# A nanobody against the helix and strand edge of an acylphosphatase

The surface covered by this nanobody (VHH) comprises a helix, the loop after it and the edge of a β-strand on an acylphosphatase from Candidatus Beckwithbacteria. All interfaces are computer models, and their effects on binding are predicted rather than measured.

Target sequence: MKIIVSGRIQGVGFRYWLKGKFMELGIDGKVWNNDDGTVGVEFSAGSDPSKKLLGMLKQGPPLARVDKVTILKE

Starting binder: QVQLVESGGGLVQAGGSLRLSCAASGSGFRVIGKGWYRQAPGKERELVAAIYSDGSTKYADSVKGRFTISRDNAKNTVYLQMNSLKPEDTAVYYCNFRTLYRSGKVMVFSSYWGKGTPVTVSS

Predicted structure:
Amino acid sequence: MKIIVSGRIQGVGFRYWLKGKFMELGIDGKVWNNDDGTVGVEFSAGSDPSKKLLGMLKQGPPLARVDKVTILKE
Amino acid sequence: QVQLVESGGGLVQAGGSLRLSCAASGSGFRVIGKGWYRQAPGKERELVAAIYSDGSTKYADSVKGRFTISRDNAKNTVYLQMNSLKPEDTAVYYCNFRTLYRSGKVMVFSSYWGKGTPVTVSS
Repeated sequence: MKIIVSGRIQGVGFRYWLKGKFMELGIDGKVWNNDDGTVGVEFSAGSDPSKKLLGMLKQGPPLARVDKVTILKE
Repeated sequence: QVQLVESGGGLVQAGGSLRLSCAASGSGFRVIGKGWYRQAPGKERELVAAIYSDGSTKYADSVKGRFTISRDNAKNTVYLQMNSLKPEDTAVYYCNFRTLYRSGKVMVFSSYWGKGTPVTVSS
């Protein structure tokens, strides 16, 4: 699954927060900052832990304002 | 390449103790966490305990106060001390090493898993 997160999400600890969620849920993946201010996230889909992670991405860490979560693949 | 070898599992009576060990062979990886997971038949794999590079730990609620995770960084080894074992702890226990690779704007999180060591707790 490949996702783009839009909002005030760079510089608010988003990647570190997501590191904790990957470790907690036992999910491997990638996270990156895009030049347009969005954050990209990629992880395996179709399991209960990955469904939980998708829900968490819509919320984000406390300092983030998540405006939109766009699923690009799967 | 990292290969993980678990040991210390087996059959034990309720109330007993076991100590699991997991040693990694290989080198050159930035390890950001080590942990133990378990899977009972017909259930999903669940986190039991994790220890992170800063020494902080996390435990599943079901094992808090009974299990202790520890590590020996010089031997690239993680341990799980399991005390006051219950039949509900019966599962295959897997060790897990987590690595981080960072290249500029990209962070990649990868896992290496052991083959598992069975633990059976009889009543």

Numbering is sequential along each chain and follows no antibody scheme. Each trial alters the best design so far, called the incumbent, and is compared with it.

## CDR3 along the strand and loop

Trial 1 makes R102F in the binder's CDR3, where Arg102 lies near the like charge of target Arg15. The modelled interaction gets stronger, and the change is kept. Phe102 has no steady contact, although binder Val106 now reaches target Lys30. Relief of charge repulsion is the likely benefit.

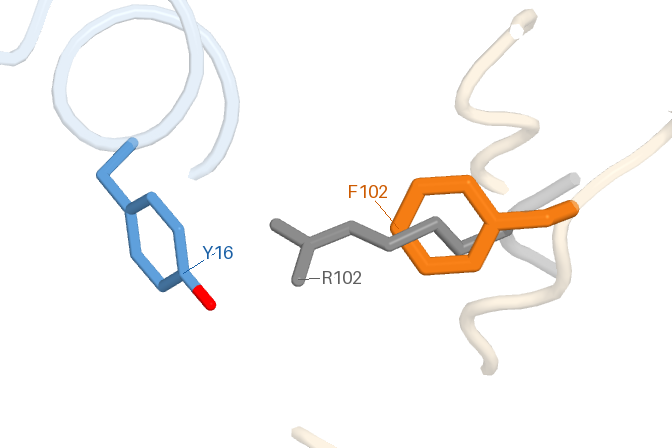
R102F is shown with the old side chain in gray, the new one in orange and target Tyr16 in blue. Each close-up shows one of several predicted models, with close polar atoms joined by dashes; the discussion ignores those that don't recur across predictions.

Trial 2, V106E, replaces a valine resting on target Lys30 and Trp32. It is predicted to weaken binding and is dropped. Glu106 keeps both contacts and adds a salt bridge to Lys30, which may not repay the cost of drawing a carboxylate out of water.

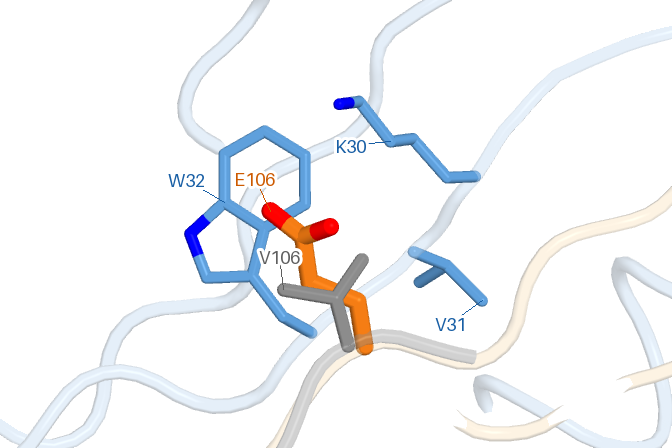
V106E is shown with target Lys30, Val31 and Trp32.

In trial 3, S111H replaces a serine that hydrogen-bonds to target Asp28 through backbone and side chain. The change is computed to be unfavorable, so the incumbent stays. His111 preserves these bonds and meets target Gly26 and Ile27, but binder Arg98 loses its salt bridge to Asp28. The ring may compete with that arginine for room.

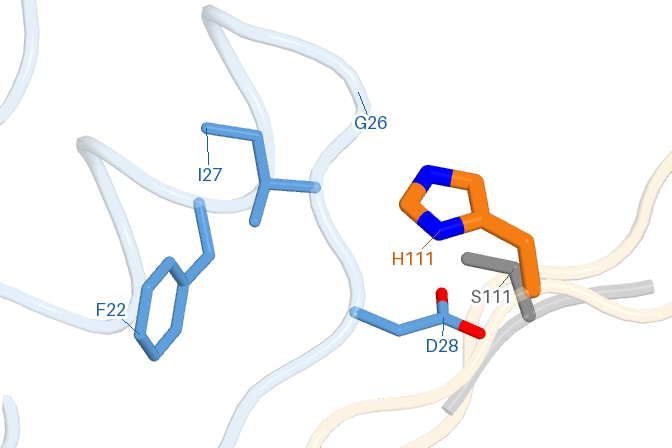
S111H is shown with target Phe22, Gly26, Ile27 and Asp28.

Trial 4 combines F109W with S111T, at the same serine. Binder Phe109 lies against target Lys19, Phe22 and Val31 and pairs its backbone with Gly29. The variant is expected to be a much weaker binder and is discarded. Thr111 keeps the Asp28 bonds and Trp109 reaches additional target residues, but the pose shifts: binder Ile32 leaves target Lys19, and binder Tyr52 leaves target Met23. The bulky indole may push the binder off the helix, although neither change is tested alone.

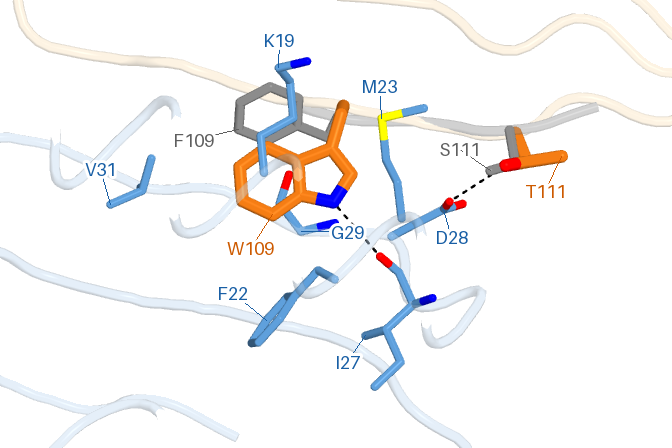
F109W and S111T are shown with target residues including Lys19, Phe22, Asp28 and Val31.

## CDR3 across the helix and strand

Trial 5 pairs R98F with S111H. Binder Arg98 touches target Met23, hydrogen-bonds to the Ile27 backbone and forms a salt bridge with Asp28, the partner of binder Ser111. The pair is predicted to strengthen binding, and both changes enter the incumbent. Phe98 covers target Lys19, Phe22 and Met23. His111 sits against Met23, Gly26 and Ile27, hydrogen-bonds to the Phe22 backbone and retains the backbone bond to Asp28. Set beside trial 3, this suggests that histidine's value depends on its neighbor: with Phe98, there is no salt bridge to disturb.

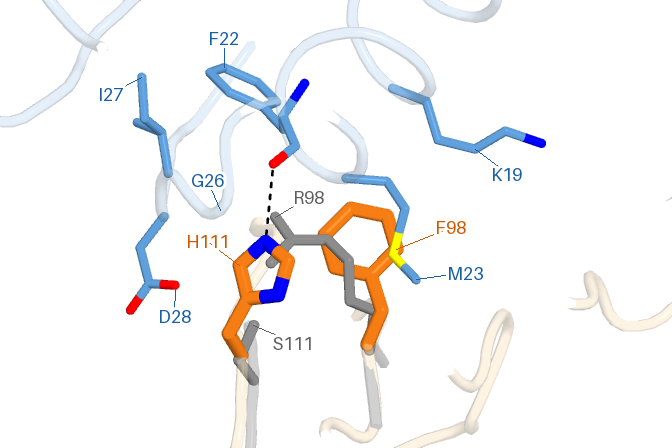
R98F and S111H are shown with target Lys19, Phe22, Met23, Gly26, Ile27 and Asp28.

Trial 6 makes F109E, replacing the ring that now contacts target Lys19 and Phe22. The modelled interaction gets far weaker, and Phe109 stays. No reliable pose emerges, so new contacts cannot be assigned. A charged group probably suits this largely nonpolar site poorly.

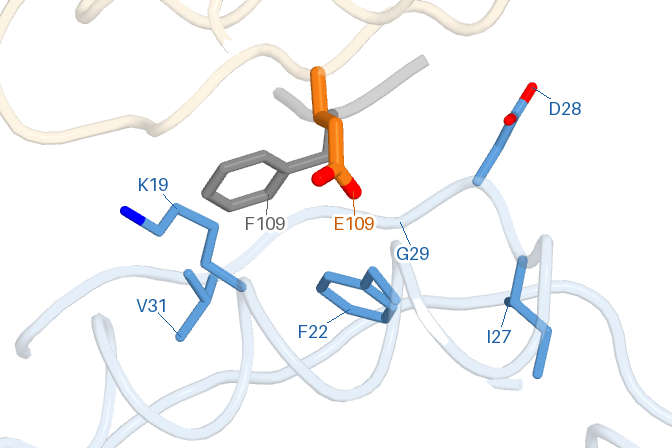
F109E, overlaid on the earlier pose, is shown with target residues including Lys19, Phe22 and Gly29.

Trial 7 joins V106E to M107D. Binder Val106 touches target Lys30 and Trp32, while binder Met107 lies on target Arg15 and Val31. The combination is computed to be unfavorable and is set aside. Glu106 forms a salt bridge with Lys30 and Asp107 with Arg15. The backbone bond to Val31 survives, but methionine's packing is gone. Charge pairing seems a poor substitute for nonpolar contact here.

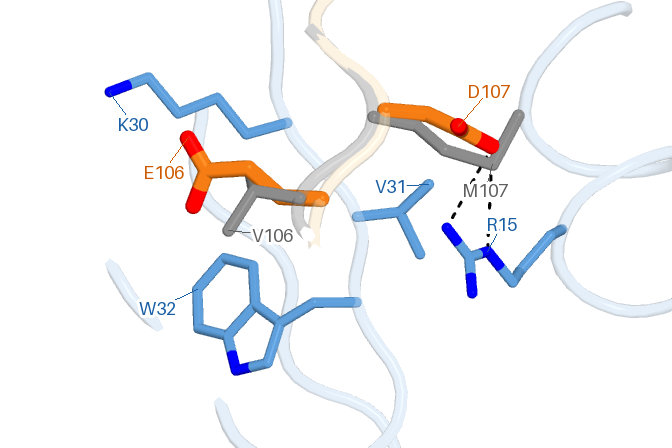
V106E and M107D are shown with target Arg15, Lys30, Val31 and Trp32.

Trial 8 makes F98L and V106A, replacing the ring on target Lys19, Phe22 and Met23 and the valine on Lys30 and Trp32. Predicted binding is about the same, and the incumbent remains. Leu98 touches only Met23 and Ala106 only Trp32. New packing of binder Ala50 on target Met23, and of binder His111 on target Asp28, may offset the losses.

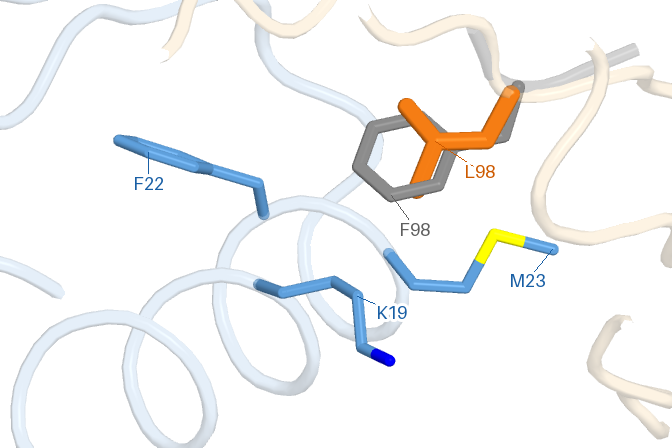
F98L is shown with target Lys19, Phe22 and Met23.

In trial 9, H111Y replaces the histidine that nestles against target Met23, Gly26 and Ile27 and bonds to the Phe22 backbone. A much weaker binder is expected, and the change is dropped. The variant cannot be placed with confidence. Tyrosine may be too long for the space at the helix end.

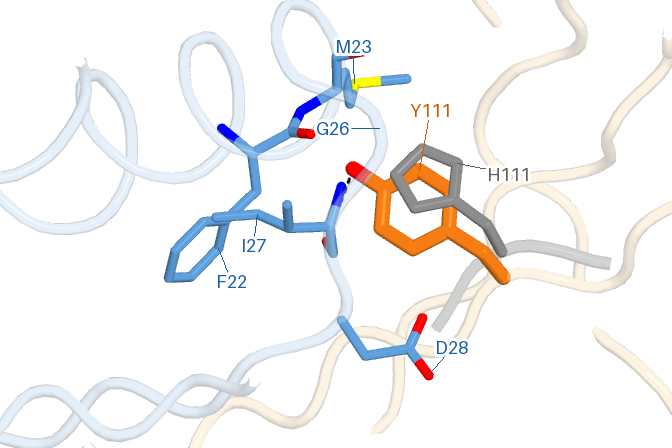
H111Y is shown with target Phe22, Met23, Gly26, Ile27 and Asp28.

Trial 10, F98V, again replaces the ring spanning target Lys19, Phe22 and Met23. The modelled interaction gets weaker, so Phe98 is retained. Val98 reaches only Met23. So does leucine in trial 8, and contacts alone therefore do not explain the difference; valine's smaller, β-branched shape or the absence of V106A may matter.

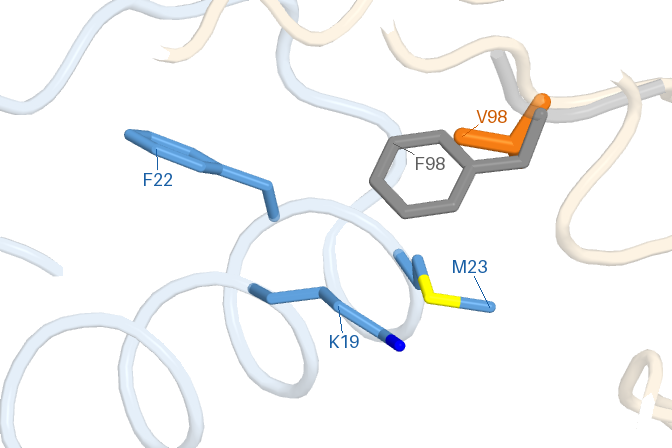
F98V is shown with target Lys19, Phe22 and Met23.

## CDR1 and CDR2 beside the helix

Trial 11 makes G33A in CDR1 and D54G in CDR2. Binder Gly33 only grazes target Met23, and Asp54 has no steady target contact. The pair is computed to be favorable and is carried forward. Ala33 rests on Met23, while Gly54 still has no regular partner. The added methyl group plausibly fills a small gap, but the two contributions cannot be separated.

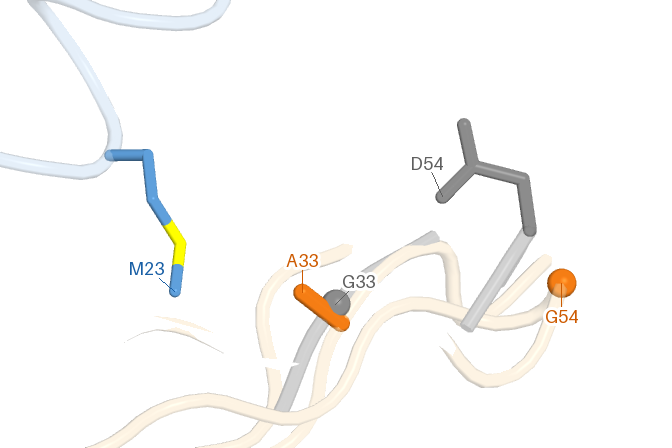
G33A and D54G are shown with target Met23.

## The base of CDR3

Trial 12, S110R, replaces a serine in marginal contact with target Asp28. The modelled interaction is essentially unchanged, and serine stays. Arg110 lies against Asp28 without forming a salt bridge, which may be why its charge adds little.

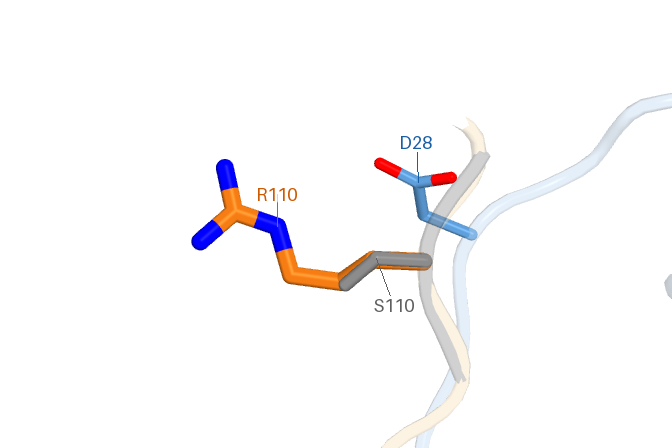
S110R is shown with target Asp28.

Trial 13 makes F109P, where phenylalanine contacts target Lys19 and Phe22 and shares a backbone hydrogen bond with Gly29. It is predicted to weaken binding greatly and is rejected. No dependable pose is found. Proline lacks both the aromatic ring and a backbone NH, so it probably disrupts packing and strand pairing together.

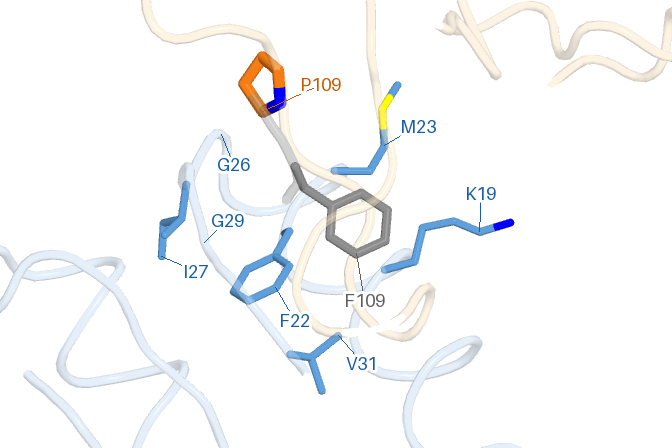
F109P, overlaid on the earlier pose, is shown with target residues including Lys19, Phe22 and Gly29.

Trial 14, H111F, returns to the histidine bonded to the backbone of target Phe22. The variant is expected to be a weaker binder, and the incumbent holds. Phe111 still touches target Met23, Gly26 and Ile27 but cannot make that bond, and binder Ala33 and Tyr37 lose their contacts with Met23. Together with the tyrosine result, this suggests a preference for a compact ring with a well-placed hydrogen-bond donor.

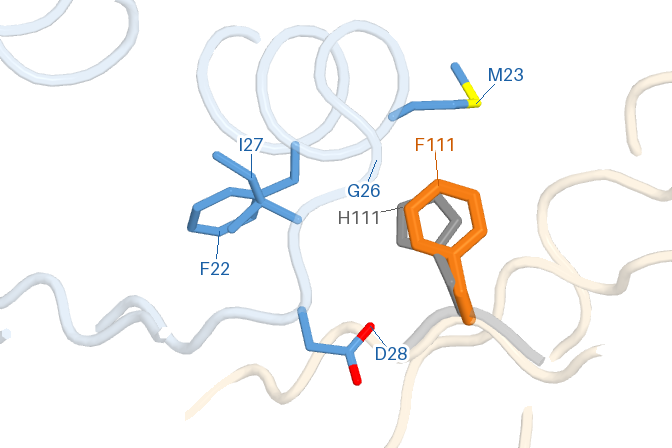
H111F is shown with target Phe22, Met23, Gly26, Ile27 and Asp28.

Trial 15 combines F98S and S110R, replacing the ring on target Lys19, Phe22 and Met23 and the serine beside Asp28. The result is computed to be strongly unfavorable, and neither change is kept. Ser98 touches only Met23, and Arg110 sits near the like charge of target Lys30. Because S110R alone is neutral, lost nonpolar bulk at position 98 is the likelier cause, though repulsion may contribute.

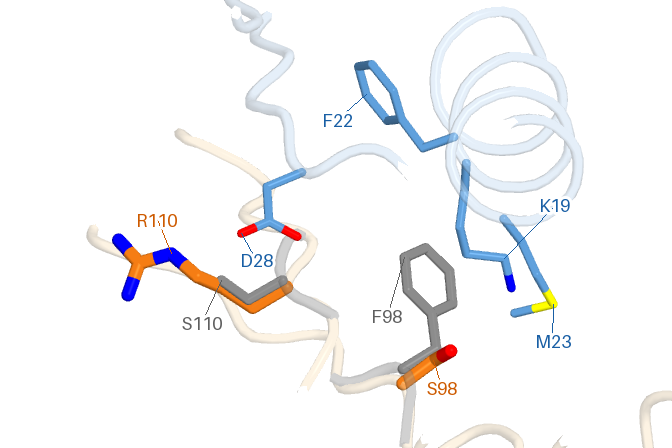
F98S and S110R are shown with target Lys19, Phe22, Met23 and Asp28.

## CDR1 at the periphery

Trial 16 makes F29P in CDR1, where binder Phe29 has no steady target contact. The change is predicted to strengthen binding and is kept. Pro29 has none either, so contacts do not explain the result. Proline might stiffen the loop in a suitable shape.

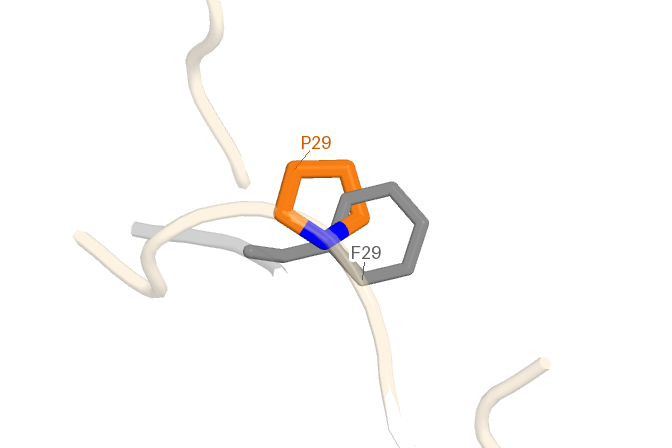
F29P is shown with no target residue near enough to be drawn.

## The complete interface

The best design is that of trial 16, carrying F29P, G33A, D54G, R98F, R102F and S111H. Its interface is modelled with confidence, and it is expected to be a far stronger binder than the starting nanobody.

Final binder: QVQLVESGGGLVQAGGSLRLSCAASGSGPRVIAKGWYRQAPGKERELVAAIYSGGSTKYADSVKGRFTISRDNAKNTVYLQMNSLKPEDTAVYYCNFFTLYFSGKVMVFSHYWGKGTPVTVSS

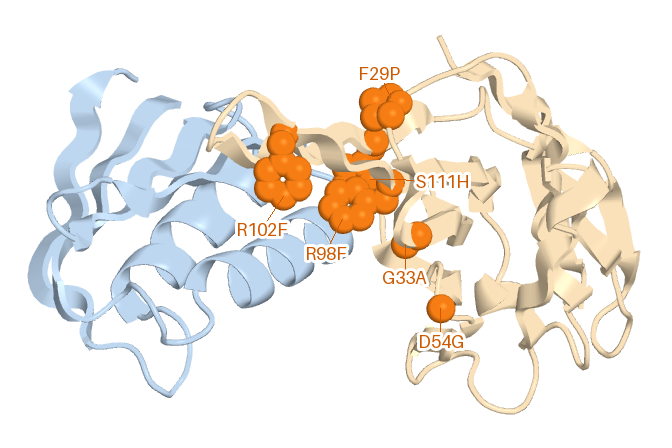
The final complex is shown with the target in pale blue, the binder in pale orange and the side chains that differ from the start as orange spheres.

The predictions favor a binder that pairs its backbone with the target's strand and covers the adjoining helix with nonpolar side chains. Binder Met107 and Phe109 provide the pairing, to target Val31 and Gly29, and phenylalanine is preferred to every alternative tried at 109. Position 98 favors a sizeable hydrophobic residue, phenylalanine or possibly leucine, alongside a His111 that hydrogen-bonds to the helix end. Binder Ala33, Tyr37 and Tyr52 complete the cover around target Met23. At the periphery, the predictions favor Pro29 and the replacement of Arg102 with an uncharged phenylalanine.

They disfavor acidic side chains at binder position 106, alone or with one at 107, even when salt bridges form. Also to be avoided are small residues at 98, rings larger than histidine at 111, and glutamate, proline or probably tryptophan at 109.